User: What is the target?

Reply: It is subunit 5 of the actin-related protein 2/3 complex from Triparma, possibly just one domain of it. The complex nucleates branched actin filaments.

User: The target sequence is: MSSEEEISAAVNARKGKVAGMLSGDKTSALRVALTDPPVTSKNPDTKAINCNTVGDVITAVGESDIDSVIEKLEMAECDILMKYIYKLLGDTSHSDKSGVMLKWHAKLLKKTGMGSIVRSMTDRKTV

The starting binder is a nanobody: EVQLVESGGGVVQPGGSLRLSCVASRITSSMPIMAWYRQTPGNQRDWLATIIKSGASTYADSVKGRFTVSRDNAKNTVYLQMNSLRPEDTALYYCRDEWDGYWGQGTLVTVSS

Modelled complex:
């Protein structure tokens, strides 16, 4: 239903909002970054902006805080985050941050456990 | 579409070792993210390890220190070295292309005396 222009505007607005939140509550910043992912966009650049926004939050969270952030996420948010983690891990332009992404990957799977494989098999929307 | 074939499963005594292989064919990407899972009857598949193209890897707590994932990019192959095997490691072992979501057929590992 949303036009490509509307999706792009929402993604850029979210980037700006998240950037302003990074000095504060990073859990809230992450939840904002995971809101309304641009799954229907046909523009890879628009999708990449939101992926990088998620990456900015992920890398801003200290390692000792990752578990507490994940604990506060809803399962649907965890599934969206896992899609972003995979996209970030697969992108060679983020290779220097792969260690952080792998830590998030492992800790996220610990929470999402038995259900995460089934949910990823049935949800084909790409971020 | 990627086709994944696991091999190397078999019967081994507790404390033994096995090395599993996952050979990929019909590759449309460089397999940037590959993973190993296992499944016991009546249960969901459990994640074990993930490896990215550079060789960087991470592990589930249940296998950390005993299992090692590695890859040979020239052969499009991912390996799982399993040491200090226990009866509870008995399972069907799968590799998965995390990037495209394809599964292999699985290889059976049985750990029994």
């Amino acid at each position: 239903m949303s036009s490509e222009e509307e999706i792009s505007a929402a993604v850029n607005a979210r980037k700006g909002k998240v950037a302003g939140m990074l000095s504060g509550d990073k859990t809230s910043a992450l939840r904002v970054a995971l809101t309304d992912p641009p799954v229907t966009s046909k523009n890879p650049d628009t999708k990449a902006i939101n992926c990088n926004t998620v990456g900015d939050v992920i890398t801003a969270v200290g390692e000792s805080d990752i578990d507490s952030v994940i604990e506060k996420l809803e399962m649907a948010e965890c599934d969206i985050l896992m899609k972003y983690i995979y996209k970030l891990l697969g992108d060679t332009s983020h290779s220097d941050k792969s260690g952080v992404m792998l830590k998030w990957h492992a800790k996220l799977l610990k929470k999402t456990g038995m259900g995460s494989i089934v949910r990823s098999m049935t949800d084909r929307k790409t971020v | 579409e990627v086709q994944l074939v696991e091999s190397g499963g078999g019967v081994v005594q507790p404390g033994g070792s096995l090395r599993l292989s996952c050979v990929a064919s019909r590759i449309t990407s460089s397999m940037p993210i590959m993973a190993w899972y296992r499944q016991t009857p009546g249960n969901q598949r459990d994640w074990l390890a993930t490896i990215i193209k550079s060789g960087a890897s991470t592990y589930a707590d249940s296998v950390k220190g005993r299992f090692t994932v590695s890859r040979d990019n020239a052969k499009n192959t991912v390996y799982l070295q399993m040491n200090s095997l226990r009866p509870e490691d008995t399972a069907l072992y799968y590799c998965r292309d995390e990037w495209d979501g394809y599964w292999g057929q699985g290889t059976l590992v049985t750990v029994s005396s």

Where is the site?

Reply: Numbering sequentially along each chain, rather than by an antibody scheme, it covers a mostly helical surface from target Y86 to M121, including a loop around D91 and T92. All structures and outcomes here are computed predictions about the interface, not measurements.

User: Would I33T be a step backward for this binder?

Reply: Yes, predicted binding worsens greatly. I33 in CDR1 rests against target Y86, L89 and G90, and with threonine no reliable pose emerges. A smaller, polar side chain probably covers this hydrophobic patch poorly.

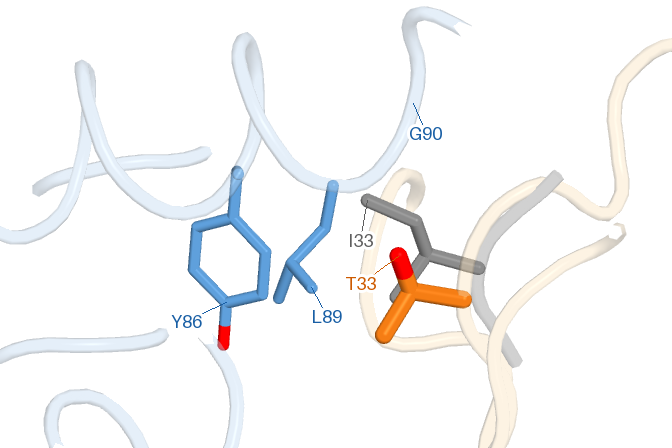
I33T beside target Y86, L89 and G90, with the old side chain gray, the new one orange and target residues blue. Throughout, dashed lines are the polar contacts of just the one model drawn; the text follows the consensus of the predictions, so the two can differ.

User: Is the T58A variant worse at binding than the running best, still the starting design?

Reply: No, it is predicted to be better, and becomes the running best. This CDR2 position contacts target L102 before and after. Alanine may suit the leucine because it offers a small nonpolar surface with no hydroxyl to bury.

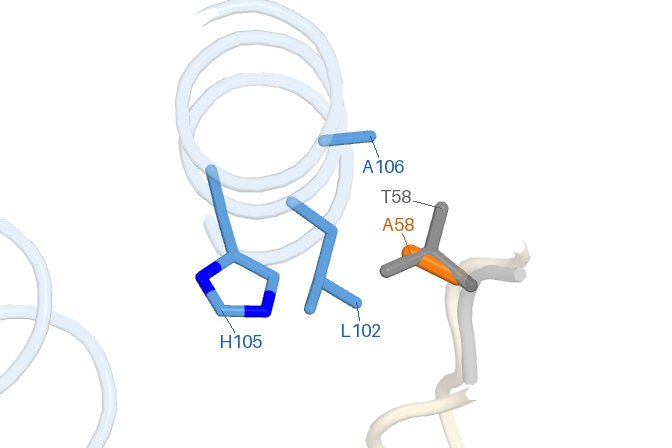
T58A near target L102, H105 and A106.

User: Would E98R likely compromise the binder's hold?

Reply: Yes, severely, by prediction. E98 in CDR3 lies against target Y86, while the arginine variant cannot be placed with confidence. Its extra length or reversed charge could be responsible.

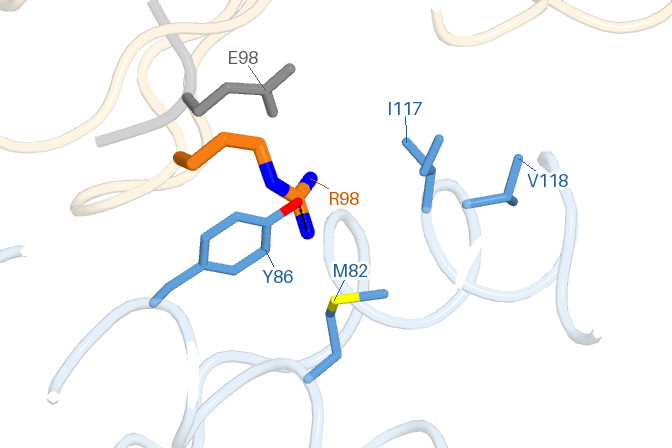
E98R near target M82, Y86, I117 and V118.

User: What is the expected affinity change for I52G+S57R?

Reply: A large predicted decrease. In CDR2, I52 meets target L89 and S57 grazes target L102; the variant has no dependable pose. Glycine removes a hydrophobic side chain and arginine adds charged bulk, but their effects cannot be separated.

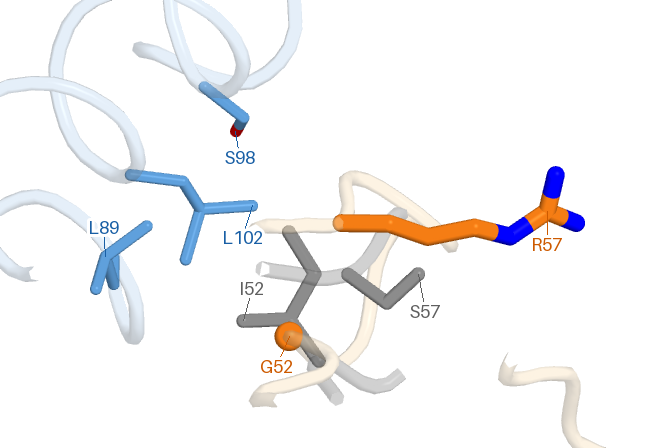
I52G+S57R near target L89, S98 and L102.

User: What's the binding outcome of I52F?

Reply: A steep predicted reduction, with no trustworthy pose. Phenylalanine is hydrophobic too, but its rigid ring may not fit where isoleucine meets target L89.

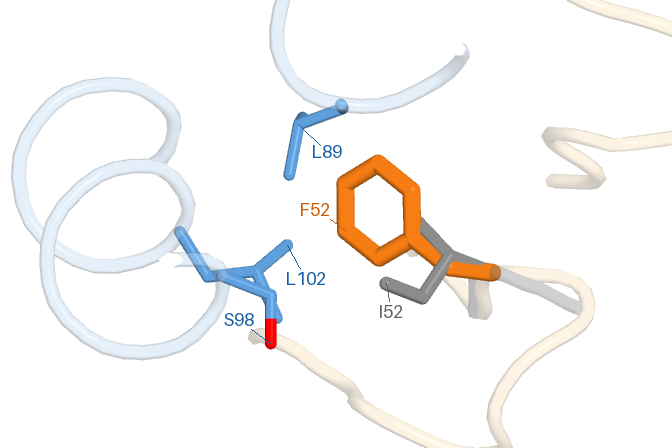
I52F laid onto the earlier design's pose, near target L89, S98 and L102.

User: What is the net effect of I33L on the running best?

Reply: A large net loss in predicted binding. Isoleucine sits against target Y86 and L89, whereas leucine leaves the pose uncertain. They are equal in size, so branching probably matters here as well as hydrophobicity.

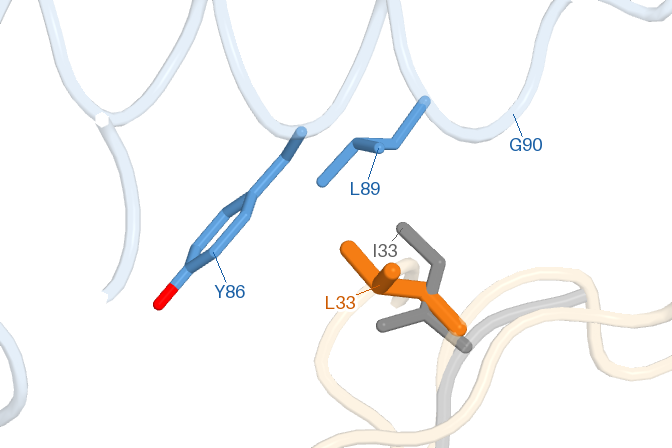
I33L beside target Y86, L89 and G90.

User: Would S54N+E98D be a step backward?

Reply: No, a predicted step forward, and both mutations enter the running best. S54 in CDR2 has no consistent contact, while N54 brushes target S95 and S98. D98 keeps glutamate's packing against target Y86 and hydrogen-bonds to it. This design alone cannot divide the credit.

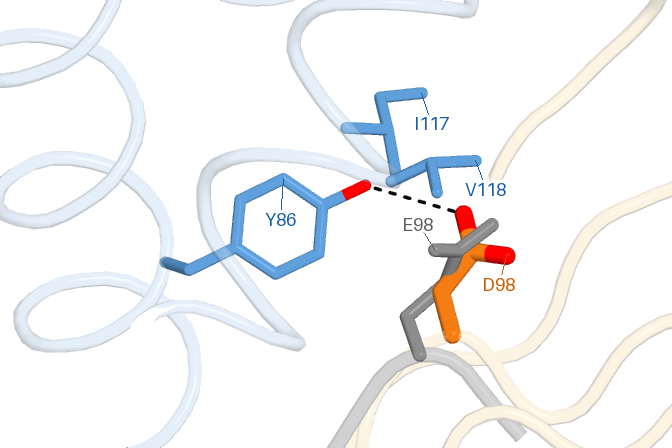
The E98D mutation near target Y86, I117 and V118.

User: Is the D98E variant worse at binding than the running best?

Reply: Yes, it is predicted to be worse, so D98 stays. Because N54 remains, this isolates a preference for aspartate. Both acids touch and hydrogen-bond to target Y86, so the contacts do not explain it; perhaps the shorter chain is easier to hold in place.

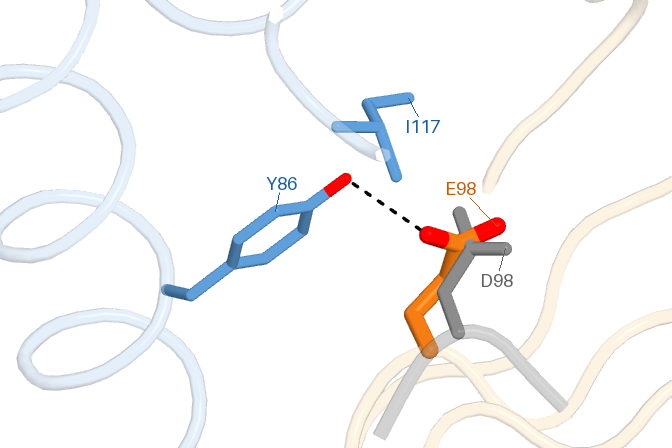
D98E near target Y86 and I117.

User: Would A58T+W99G likely compromise the hold?

Reply: Yes, the predicted hold weakens sharply. Position 58 still meets target L102, but CDR3 loses the tryptophan lying over target G90, and G99 only skims target M121. Losing that broad ring plausibly hurts, though threonine at 58 is already disfavored and may share the blame.

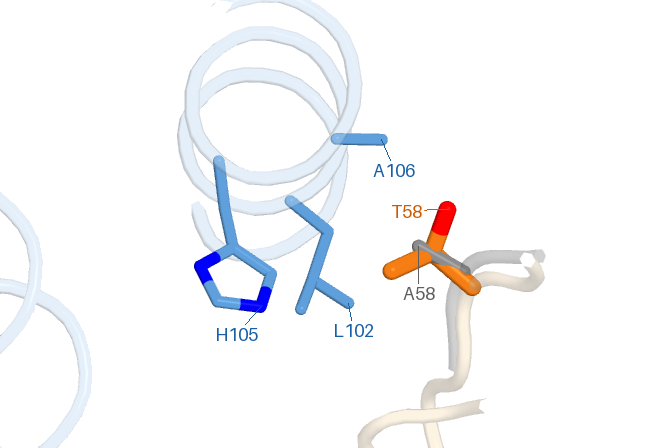
The A58T mutation near target L102, H105 and A106.

User: What is the expected affinity change for I52L?

Reply: A large predicted decrease. Leucine keeps the contact with target L89 and adds target S98 and L102, while binder T50 also reaches L102. The added contacts do not explain the loss. Together with I52F, it suggests that isoleucine's particular shape matters.

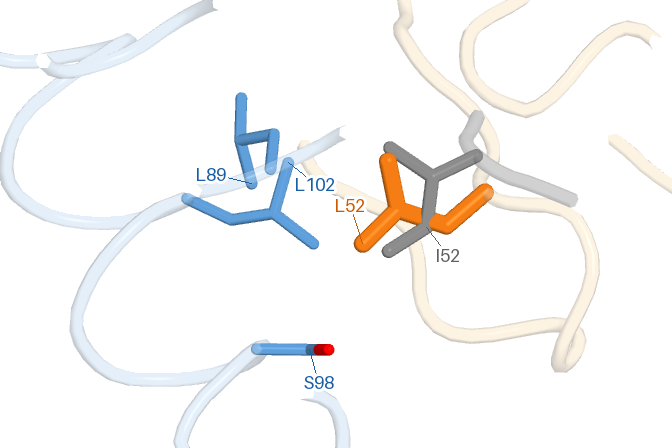
I52L near target L89, S98 and L102.

User: What's the binding outcome of D98G?

Reply: A major predicted reduction, without a credible pose. Glycine cannot replace aspartate's side-chain packing and hydrogen bond with target Y86, and it may also loosen CDR3.

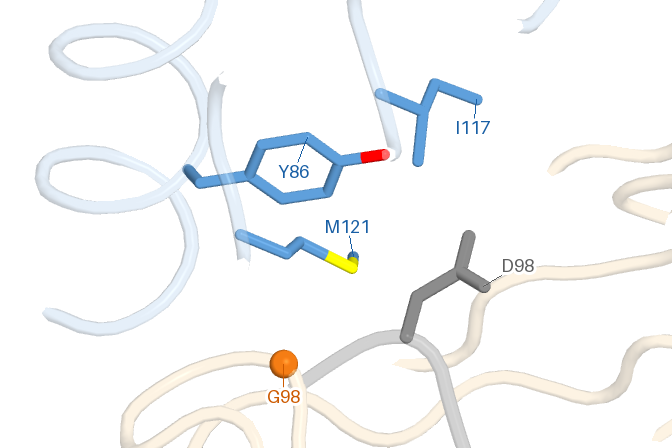
D98G near target Y86, I117 and M121.

User: What is the net effect of S57T+D98G?

Reply: A heavy net loss in predicted binding, again with no reliable pose. S57's light touch on target L102 and D98's bond to target Y86 are both at stake. D98G alone does comparable damage, so this says little about threonine.

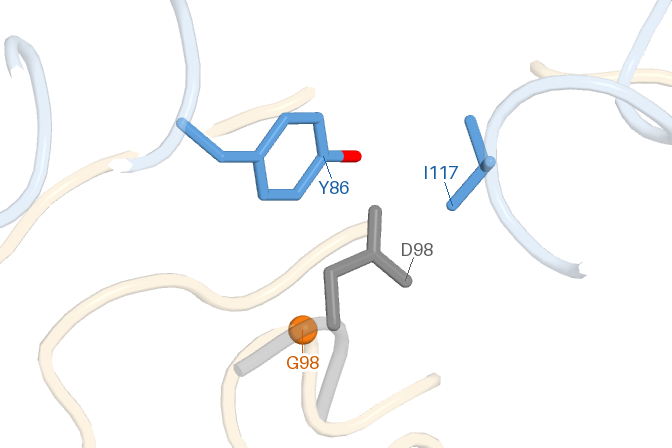
The D98G mutation laid onto the earlier design's pose, near target Y86 and I117.

User: Would T50D be a step backward?

Reply: Yes, predicted binding worsens drastically. T50 in CDR2 nestles against target H105 and hydrogen-bonds to it, but aspartate yields no convincing pose. It may lack threonine's fit, and its charge could be costly to bury.

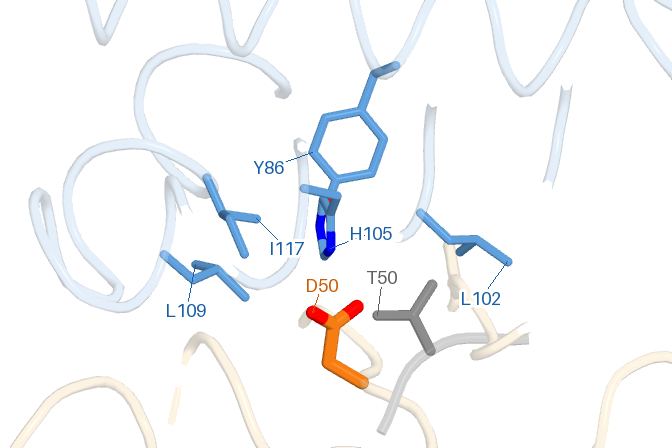
T50D near target Y86, L102, H105, L109 and I117.

User: Is S57T alone worse at binding than the running best?

Reply: Yes, far worse by prediction. Like serine, threonine only grazes target L102. Binder T50 gains contact with L102, and binder N54 gains hydrogen bonds to target S98 and the backbone of S95. These gains leave the decline unexplained.

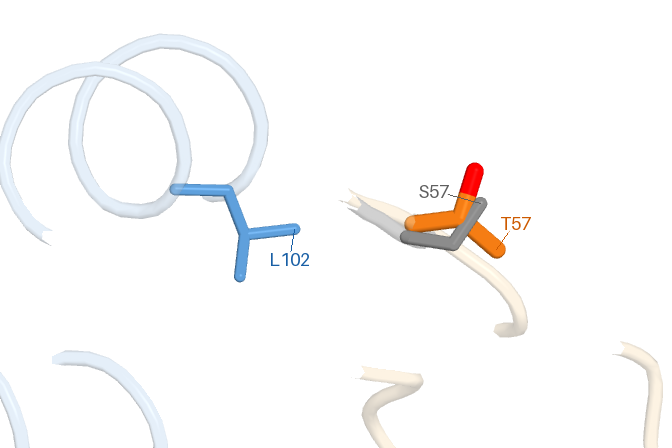
S57T beside target L102.

User: Would N54P likely compromise the hold?

Reply: Yes, badly, according to the prediction. Asparagine lightly touches target S95 and S98, while proline leaves no settled pose. Its ring restricts the backbone and may distort the CDR2 turn.

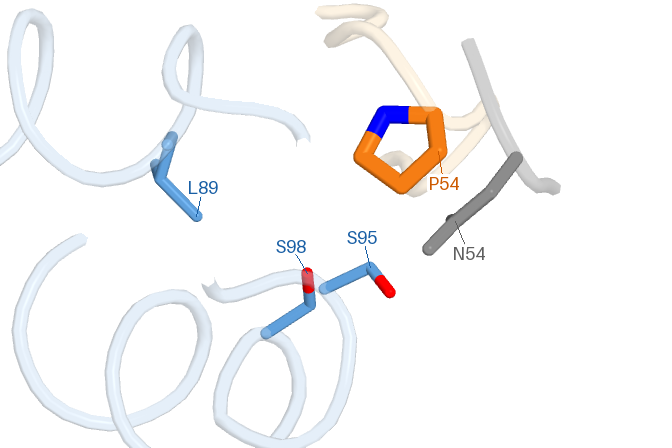
N54P near target L89, S95 and S98.

User: What is the expected affinity change for K53Y?

Reply: A predicted increase, making this the running best. K53 in CDR2 has no lasting contact. Tyrosine lies across target G90, D91, T92 and S95 and hydrogen-bonds to the D91 backbone. Binder I33 also regains target G90, and binder N54 bonds to target S98. A flat ring with a polar tip seems well suited to this loop.

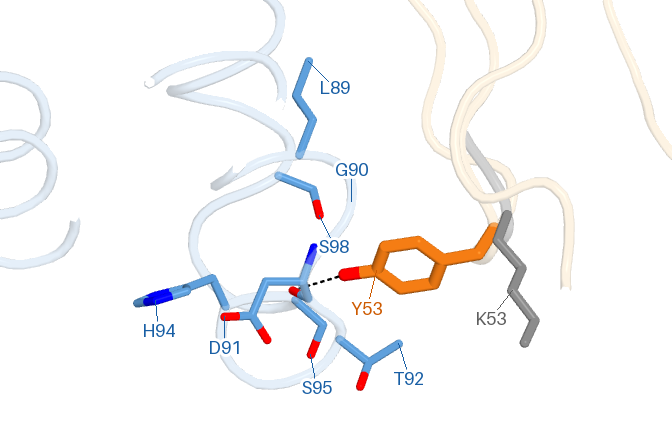
K53Y near target L89, G90, D91, T92, H94, S95 and S98.

User: What's the binding outcome of A58L?

Reply: A large predicted reduction. Leucine reaches target A106 as well as L102, but binder T50 loses its packing and hydrogen bond with target H105, and binder Y37 loses target I117. The bulk probably wedges the surfaces apart, consistent with alanine also outperforming threonine.

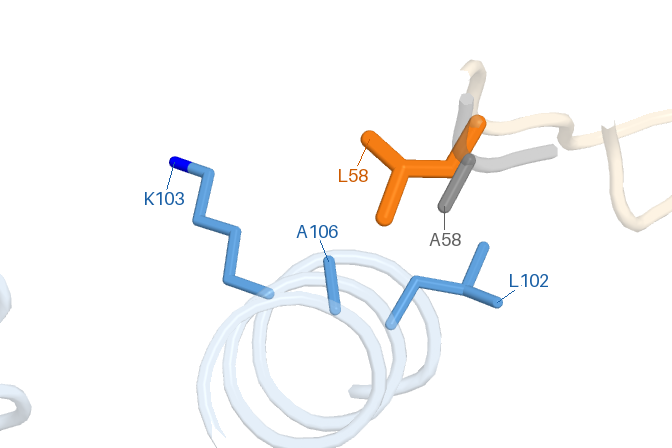
A58L near target L102, K103 and A106.

User: What is the net effect of T50A?

Reply: A large net loss in predicted binding, and the pose becomes unreliable. Threonine contacts target L102 and H105 and hydrogen-bonds to the histidine. Alanine is smaller and lacks the hydroxyl; with T50D, this suggests that both shape and neutral polarity count.

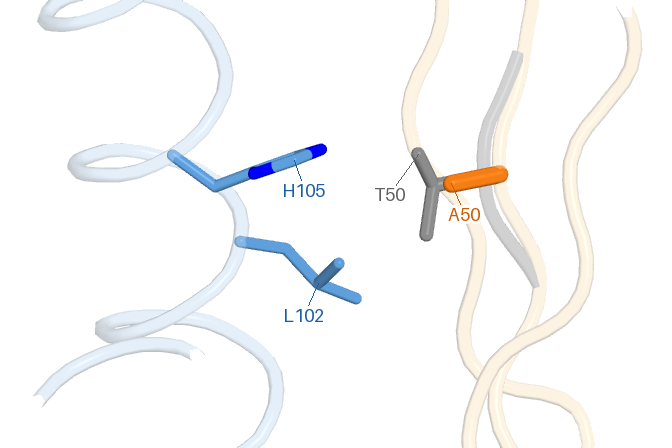
T50A laid onto the earlier design's pose, near target L102 and H105.

User: Which design is best overall?

Reply: K53Y+S54N+T58A+E98D, which has a confidently modelled interface and is predicted to bind far better than the start. Its sequence is: EVQLVESGGGVVQPGGSLRLSCVASRITSSMPIMAWYRQTPGNQRDWLATIIYNGASAYADSVKGRFTVSRDNAKNTVYLQMNSLRPEDTALYYCRDDWDGYWGQGTLVTVSS

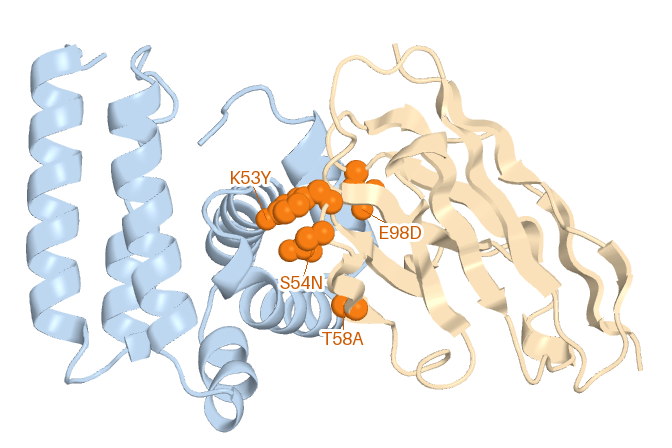
The final complex, with the target pale blue, the binder pale orange and side chains that differ from the start as orange spheres.

User: What does this target want from a binder?

Reply: The predictions favor isoleucine at binder positions 33 and 52 against target L89, and a short acid at 98 bonding to target Y86. Along the helix bearing target L102 and H105, they favor threonine at 50, serine at 57 and little bulk at 58. At the target loop they favor tyrosine at 53. The best design also has N54 bonding to target S98 and W99 covering target K87 and G90, though neither the gain of N54 nor the loss of W99 is tested alone.

The binder's framework supplies modelled contacts that no mutation probes: W47 with target H105, A106 and L109, Y37 with target M114 and I117, W103 with target M114, and a salt bridge from D61 to target K110.

The predictions argue against arginine or glycine at 98, aspartate or alanine at 50, proline at 54 and leucine at 58. They also disfavor even conservative swaps at 33, 52 and 57, where a similar side chain, even one making more contacts, can be much worse.